Interviewer: How does a nanobody grip a surface where greasy helical side chains lie among charged residues and exposed backbone? That is the problem at this site on a protein called Regulator, from Rhodospirillales.

The target sequence, possibly one domain of the protein, is: MKILLVEDEVLIAMEQSFYLESAGHEVHGPASTSEKALILAQEVKPDLALVDIHLAQGSSGIDAARRMTALGIPCLFVTSYREEVEPTREYGVGCLPKPFSQTSLVSAVEVVSAILAGRTPTKVPDTMELFS

The starting nanobody is: QLQLVESGGGLVQAGGSLRLSCTASGFTDDMGWFRQGPGKEREFVASISWDGGSTYYADSVKGRFTISRDNAKNTLYLQMNSLKSEDTAVYYCAALALIDERLGITEVYWGKGTRVTVSS

Folding the sequences together gives this model.
């Protein structure tokens, strides 16, 4: 899949890129703000965005996910702020908490890929929450 | 398209030292080293800010490895001292670089890796 990273922490974005490219995905970003995420989304036209709730300069990952949804781009939240997930449920397919492993990140993306294709997902990470 | 080329890998005895280099074909923002050992997940090793002012290290390498950069040569370094068998891995260079200066848009670029083998 074409995956856009919406993340302001460079090390986390490098880890996500490393894991997902190794699994055969095309990875773009990171976009460190909601505004940069929108610009990249329009240029790249990704199949999926991975979105952290808290971004640089007080920018909102929830706002980024809302904008991705308006463009028809599904979002998976990847965040340390699990208690803030409830207001995000209409703008995402689910949430994977930080910290993540290579296995949990790759499996979470495969689960979302299955859902987007109308298939039943397998190997759902224990920490992953899917929204309905 | 930014190119990253690692060098300096090889075979070394435990307790020995190696210096890895990574040359970028253009300007880079933050850079780092990652590695993957045999049968292991990929892991962070060290990172350095664009100006060299901030460095971070994985706990497993603190005190033994030193990251540095020479921006005049577009080159990142990893000095590896007191090498252990568990340091055996392919070492990858990573860089954040602008793809659109007008809009401030960046991407992460990776090298192909350089192999380090630490023998007992």
């Amino acid at each position: 899949m074409k995956i856009l990273l919406v993340e302001d922490e460079v090390l986390i974005a490098m880890e996500q890129s490393f894991y997902l490219e190794s699994a055969g995905h095309e990875v773009h970003g990171p976009a460190s703000t909601s505004e940069k995420a929108l610009i990249l989304a329009q240029e790249v036209k990704p199949d999926l965005a991975l979105v952290d709730i808290h971004l640089a300069q007080g920018s909102s990952g929830i706002d980024a996910a809302r904008r991705m949804t308006a463009l028809g781009i599904p979002c998976l939240f990847v965040t340390s702020y699990r208690e803030e997930v409830e207001p995000t449920r209409e703008y995402g397919v689910g949430c994977l908490p930080k910290p993540f492993s290579q296995t949990s990140l790759v499996s979470a993306v495969e689960v979302v890929s299955a859902i987007l294709a109308g298939r039943t997902p397998t190997k759902v990470p224990d920490t992953m929450e899917l929204f309905s | 398209q930014l190119q990253l080329v690692e060098s300096g890998g090889g075979l070394v005895q435990a307790g020995g030292s190696l210096r890895l280099s990574c040359t970028a074909s253009g300007f880079t923002d933050d850079m780092g080293w990652f590695r993957q050992g045999p049968g292991k997940e990929r892991e962070f090793v060290a990172s350095i800010s664009w100006d060299g002012g901030s460095t971070y290290y994985a706990d497993s390498v603190k005190g033994r490895f030193t990251i540095s950069r020479d921006n005049a040569k577009n080159t990142l370094y990893l000095q590896m001292n007191s090498l252990k068998s568990e340091d055996t891995a392919v070492y990858y260079c990573a860089a954040l670089a602008l793809i659109d200066e007008r809009l401030g848009i960046t991407e992460v670029y990776w090298g192909k890796g350089t192999r380090v083998t630490v023998s007992s």

Numbering runs sequentially along each chain, with no antibody scheme. Where do the two meet?

Designer: Every structure here is computed, and each change in binding is a model's estimate of that variant's interface, with nothing measured. The nanobody's Phe34, Phe44, Tyr92 and Trp110 cover a target helix bearing Leu11, Met14 and Phe18. Its long CDR3 loop runs past target His28, Gly29 and Pro30 and reaches Ile39 and Leu40 on another helix.

Interviewer: What does the CDR3 mutation p.Glu107Leu do?

Designer: Predicted affinity decreases sharply. Glu107 lies against target His28 and hydrogen-bonds to it, whereas the leucine design cannot be placed reliably on the target. Leucine's side chain has no way to make that bond, which suggests that this spot needs a polar group.

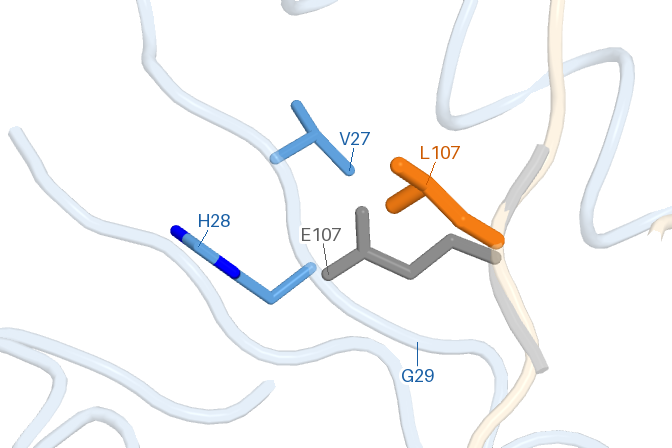
The p.Glu107Leu site, with the old side chain gray, the new one orange, and target Val27, His28 and Gly29 blue. These views use one predicted model apiece and draw its polar contacts as dashes; some don't hold up in repeat predictions, and the text doesn't count them.

Interviewer: And p.Leu103Tyr, in the same loop?

Designer: Predicted affinity increases, and this design becomes the parent sequence. Both leucine and tyrosine rest on target Ile39. The broad ring may cover that hydrophobic side chain better, though the unchanged partner leaves the reason uncertain.

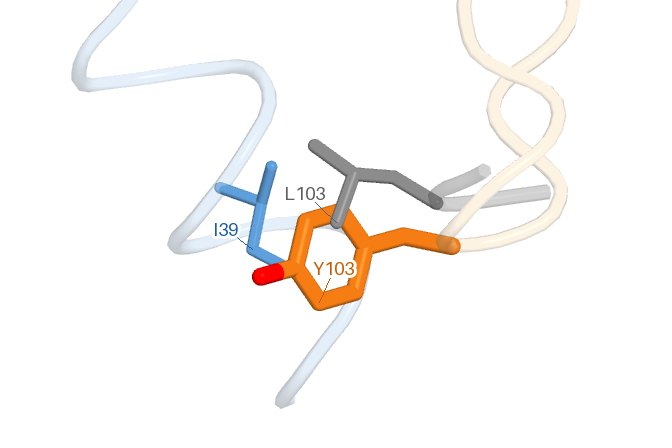
The p.Leu103Tyr mutation beside target Ile39.

Interviewer: What about p.Asp30Glu in CDR1 together with p.Thr106Glu in CDR3?

Designer: The pair increases predicted affinity, so both join the parent sequence. Asp30 only grazes target Val10 and Met14, while the longer Glu30 settles against Val10. Position 106 gives up its hydrogen bond to the backbone of target Pro30, but the backbone of binder Gly104 gains one to target Lys36. The loop may be settling differently, and neither mutation can be credited alone.

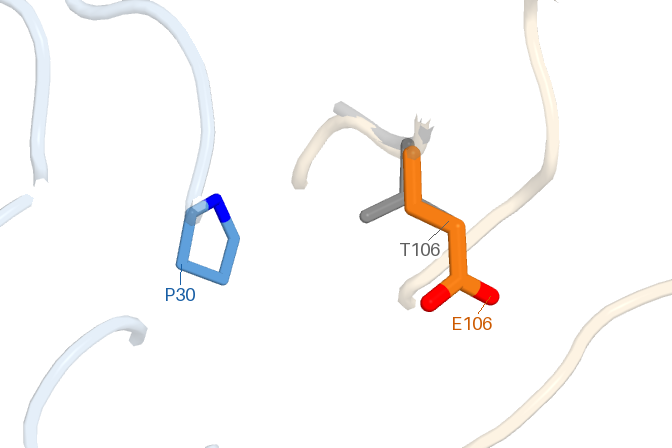
The p.Thr106Glu mutation near target Pro30.

Interviewer: How does p.Ala94Tyr fare, at the base of CDR3?

Designer: There is a large decrease in predicted affinity. Ala94 sits directly against target Met14, and with tyrosine no dependable binding arrangement emerges. A space that suits a methyl group probably cannot hold an aromatic ring.

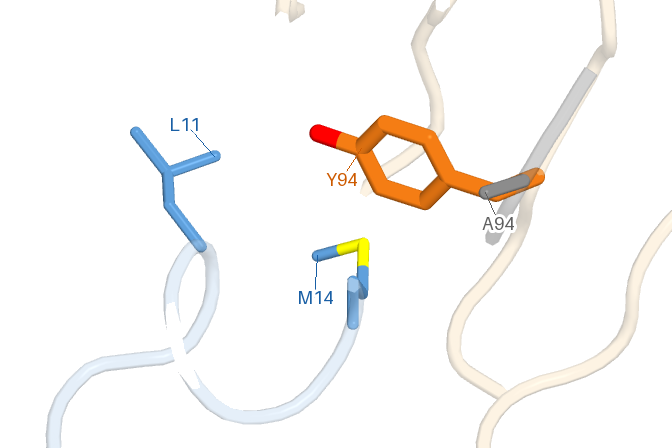
The p.Ala94Tyr mutation with target Leu11 and Met14.

Interviewer: What happens with p.Glu107Asp?

Designer: Predicted affinity decreases steeply. Aspartate keeps the charge but is one methylene shorter. It loses the hydrogen bond to target His28 and only skims that residue and its neighbors Val27 and Gly29. Negative charge alone seems insufficient, because the polar group also has to reach its partner.

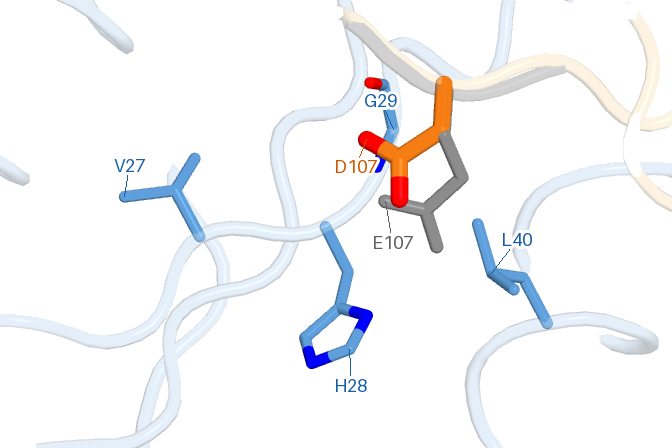
The p.Glu107Asp mutation with target Val27, His28, Gly29 and Leu40.

Interviewer: And p.Ala95Val with p.Val108Pro, at opposite ends of CDR3?

Designer: Together they greatly decrease predicted affinity, leaving no trustworthy model of the complex. In the parent sequence, Ala95 hardly meets target Met14, while Val108 presses on it and forms a backbone-to-backbone hydrogen bond with target Gly29. Proline lacks an amide hydrogen and restricts the chain, so it could disrupt that pairing, although the bulkier Val95 may also contribute.

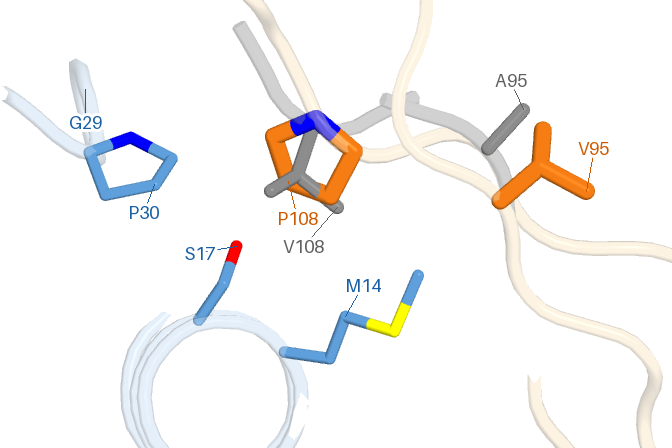
The p.Val108Pro and p.Ala95Val mutations with target Met14, Ser17, Gly29 and Pro30.

Interviewer: What comes of p.Glu30Leu with p.Val108Trp?

Designer: Predicted affinity decreases markedly. Glu30 normally meets target Val10, and Val108 fits beside target Met14 and Gly29, but this design has no convincing placement. Tryptophan may be too large to let the two backbones pair, though its effect cannot be separated from that of Leu30.

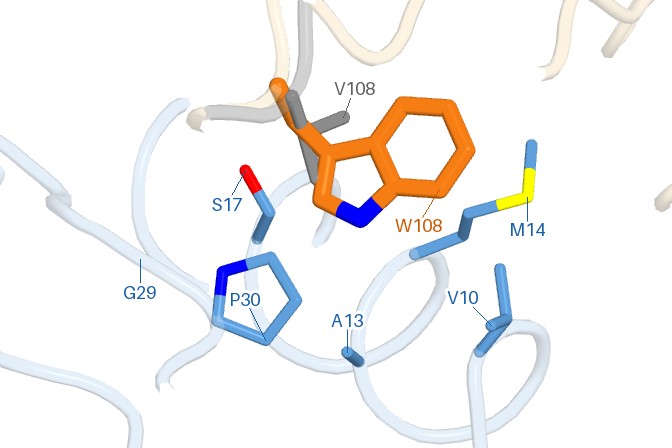
The p.Val108Trp mutation among target Val10, Ala13, Met14, Ser17, Gly29 and Pro30.

Interviewer: How about p.Tyr103Met with p.Ile105Asp?

Designer: That design shows a large decrease in predicted affinity. Tyr103 covers target Ile39, and Ile105 lies across target Lys36, Ile39 and Leu40. The new complex is too uncertain to read contacts from. Putting a carboxylate against that largely hydrophobic patch is plausibly costly, and losing the ring may add to the cost.

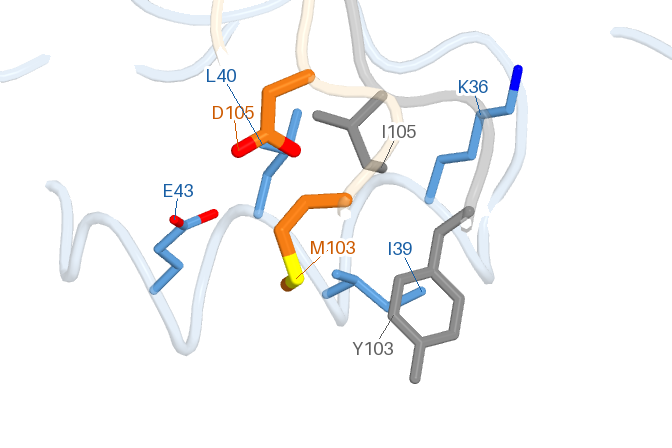
The p.Ile105Asp and p.Tyr103Met mutations with target Lys36, Ile39, Leu40 and Glu43.

Interviewer: And p.Ile105Leu with p.Glu107Gln?

Designer: Predicted affinity increases, and both mutations enter the parent sequence. Leu105 keeps isoleucine's partners, target Lys36, Ile39 and Leu40. Gln107 exchanges the bond to target His28 for hydrogen bonds to the backbone of target Val27 and Gly29. Glutamine has glutamate's reach, and its amide can donate as well as accept. That may explain the gain, but a better fit of leucine could too.

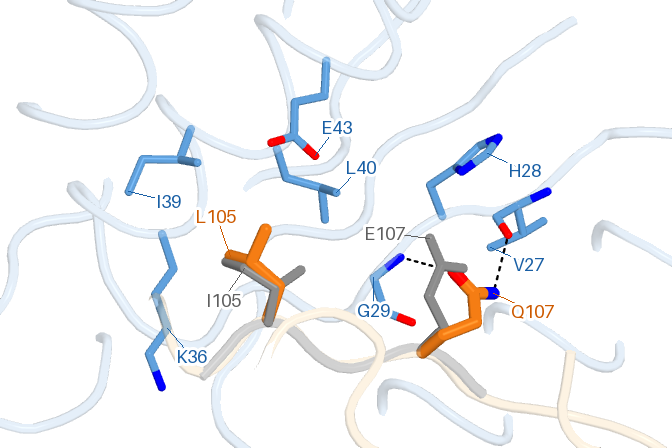
The p.Ile105Leu and p.Glu107Gln mutations with target Val27, His28, Gly29, Lys36, Ile39 and Leu40.

Interviewer: What do p.Leu96Ala and p.Ile99Tyr do in CDR3?

Designer: They decrease predicted affinity. Leu96 nestles against target Val10 and Pro30, whereas alanine only brushes Val10 and Met14. Tyr99 makes fuller contact with target Leu40 than isoleucine does and hydrogen-bonds to target Glu43. Those additions apparently fail to repay the lost leucine packing.

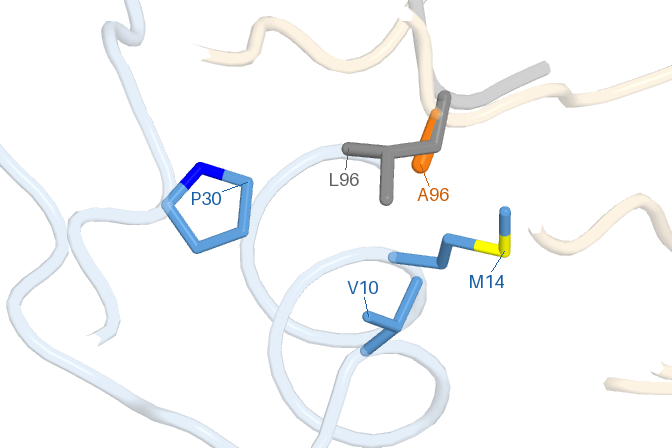
The p.Leu96Ala mutation with target Val10, Met14 and Pro30.

Interviewer: What about p.Trp50Arg in CDR2 with p.Asp100Asn in CDR3?

Designer: Predicted affinity is essentially unchanged, so the parent sequence stays. Neither residue at position 50 has a lasting contact with the target. Asn100 removes a negative charge near target Glu43 and scarcely touches it, but easing that possible repulsion brings no net benefit in this pair.

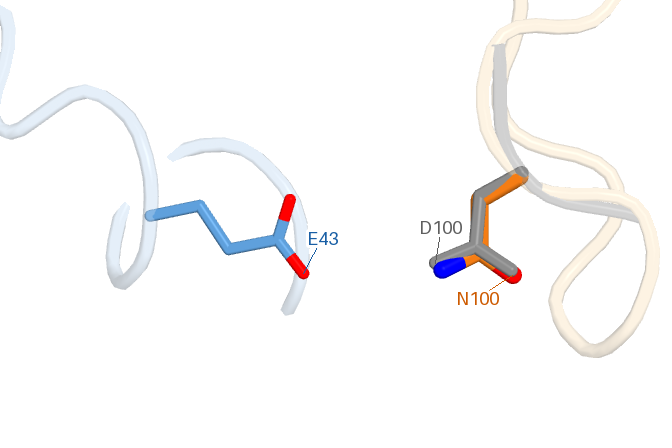
The p.Asp100Asn mutation near target Glu43.

Interviewer: And p.Leu96Met with p.Asp100Tyr?

Designer: Here predicted affinity decreases substantially. Met96 still lies against target Val10 and Pro30, and Tyr100 replaces the charge near target Glu43 with a glancing contact. These contacts do not explain so large a loss.

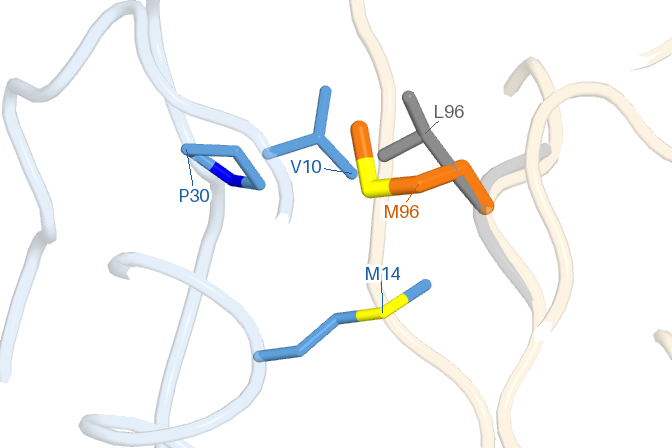
The p.Leu96Met mutation with target Val10, Met14 and Pro30.

Interviewer: How does the design with p.Ala95Met and p.Gln107Ile fare?

Designer: Its predicted affinity decreases sharply, and its position on the target is unresolved. Isoleucine cannot reproduce glutamine's side-chain bonds to the backbone of target Val27 and Gly29, while methionine adds bulk where alanine just brushes target Met14. Either change could be responsible.

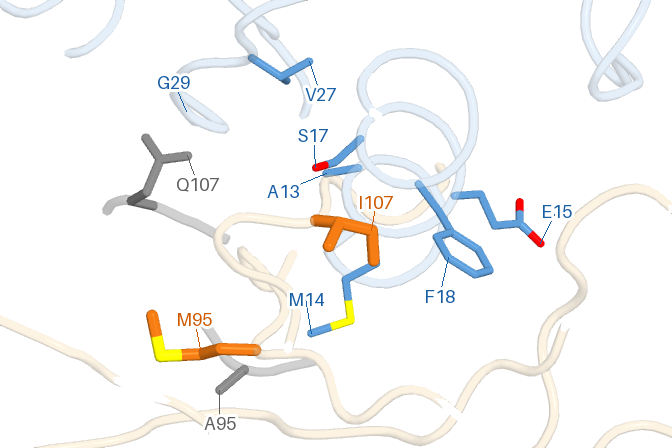
The p.Gln107Ile and p.Ala95Met mutations, overlaid on the parent's pose, with target Met14, Ser17, Phe18, Val27 and Gly29.

Interviewer: What follows from p.Ser54Asp in CDR2 and p.Glu101Ala in CDR3?

Designer: Predicted affinity holds about level, and neither is kept. These positions make no consistent contact with the target before or after, which fits their tolerance of altered charge.

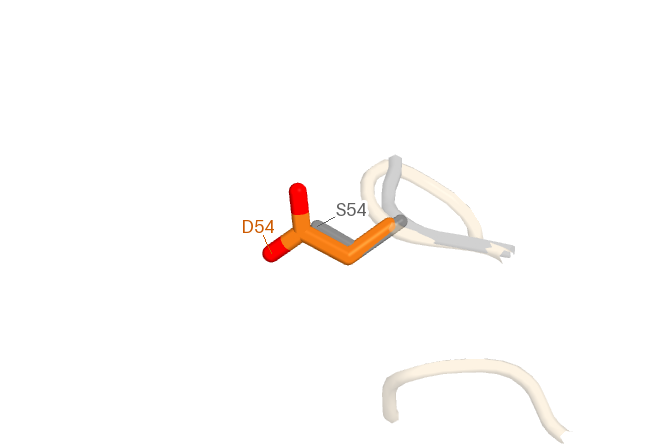
The p.Ser54Asp mutation, with no target residue near enough to draw.

Interviewer: And p.Ala95Leu alone?

Designer: A large decrease in predicted affinity follows. Leucine, like alanine, hardly reaches target Met14, but contacts disappear elsewhere. Binder Phe34 leaves target Glu15, binder Glu41 loses its hydrogen bond to target Thr103, and binder Arg42 no longer rests on target Tyr19. Extra bulk at the loop's base seems to shift how the whole binding face sits.

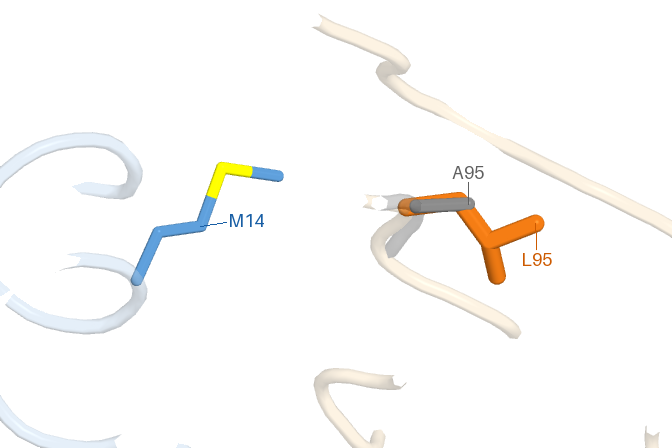
The p.Ala95Leu mutation near target Met14.

Interviewer: What about p.Asp29Tyr in CDR1 with p.Arg102Glu in CDR3?

Designer: There is no appreciable change in predicted affinity, and the parent sequence stands. Neither the old residues nor the new ones engage the target steadily, so the added ring and reversed charge probably have little to act on.

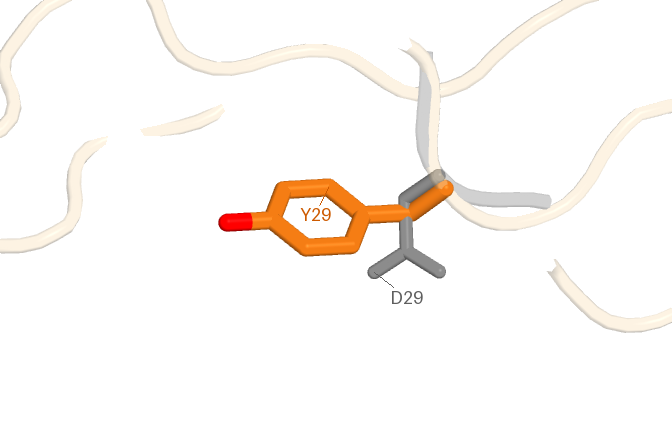
The p.Asp29Tyr mutation, with no target residue within drawing range.

Interviewer: How do p.Asp100Glu and p.Gln107Leu turn out?

Designer: Predicted affinity decreases. Asp100 lies near target Glu43, while Glu100 has no stable target partner. Leu107 only skims target Val27, His28 and Gly29, without glutamine's bonds to the backbone. Those missing bonds are the likelier cause, given the earlier leucine result at this position.

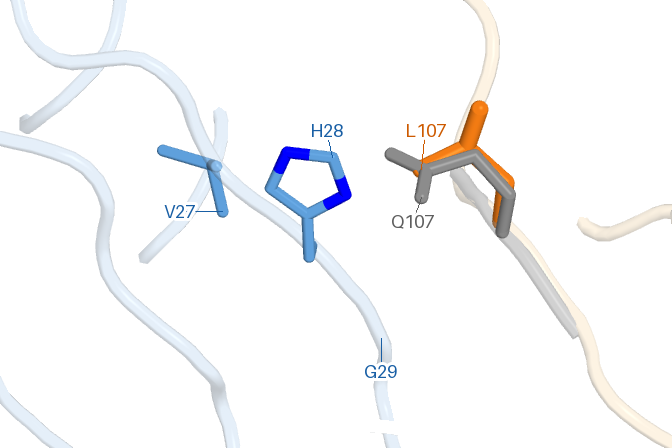
The p.Gln107Leu mutation with target Val27, His28 and Gly29.

Interviewer: And p.Ala95Phe with p.Glu106Leu?

Designer: This combination strongly decreases predicted affinity. Position 95 still only grazes target Met14, and position 106 remains at the fringe of target Gly29 and Pro30. Binder Glu41 gains a hydrogen bond to the backbone of target Gln102, but binder Phe34 loses its packing with target Phe18, as does binder Arg42 with target Tyr19 and Ser22. The resemblance to p.Ala95Leu suggests that bulk at 95 is again involved.

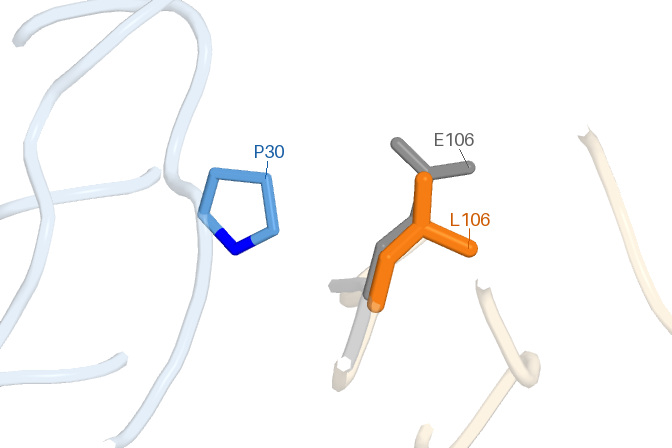
The p.Glu106Leu mutation near target Pro30.

Interviewer: Which design comes out best overall?

Designer: The one carrying p.Asp30Glu, p.Leu103Tyr, p.Ile105Leu, p.Thr106Glu and p.Glu107Gln. Its predicted affinity increases greatly over the start, and its interface is modelled with confidence.

Its sequence is: QLQLVESGGGLVQAGGSLRLSCTASGFTDEMGWFRQGPGKEREFVASISWDGGSTYYADSVKGRFTISRDNAKNTLYLQMNSLKSEDTAVYYCAALALIDERYGLEQVYWGKGTRVTVSS

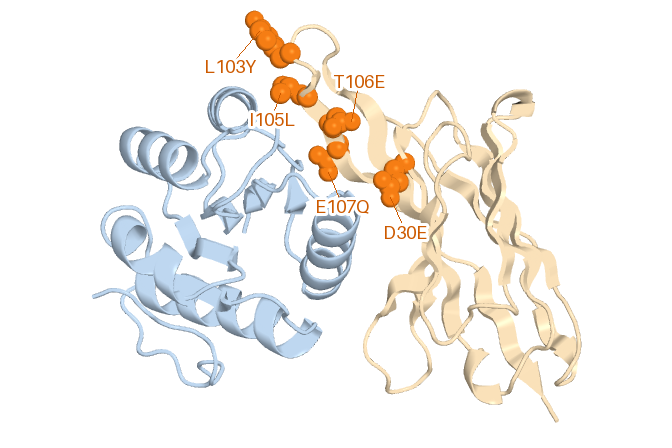
The whole final complex, with the target pale blue, the binder pale orange and side chains that differ from the start as orange spheres.

Interviewer: What does this target want from a binder?

Designer: The predictions favor a hydrophobic face over target Val10, Leu11, Met14 and Phe18, supplied by binder Phe34, Phe44, Tyr92, Ala94, Leu96, Val108 and Trp110, with Glu30 also reaching Val10. Binder Glu41 and Arg42 add hydrogen bonds to target Thr103 and Gln102. For the target helix bearing Ile39 and Leu40, they favor tyrosine at binder position 103 and an aliphatic residue at 105. Between these patches, position 107 does best with a long polar side chain, such as glutamine bonding to the target backbone, beside a Val108 whose own backbone pairs with target Gly29.

The predictions disfavor enlarging binder Ala94 or Ala95, and making 107 shorter or hydrophobic. Paired mutations also caution, less conclusively, against aspartate at 105, proline or tryptophan at 108, and replacing Leu96. The changes at binder positions 29, 50, 54, 101 and 102, which lack steady target contacts, offer little expected gain.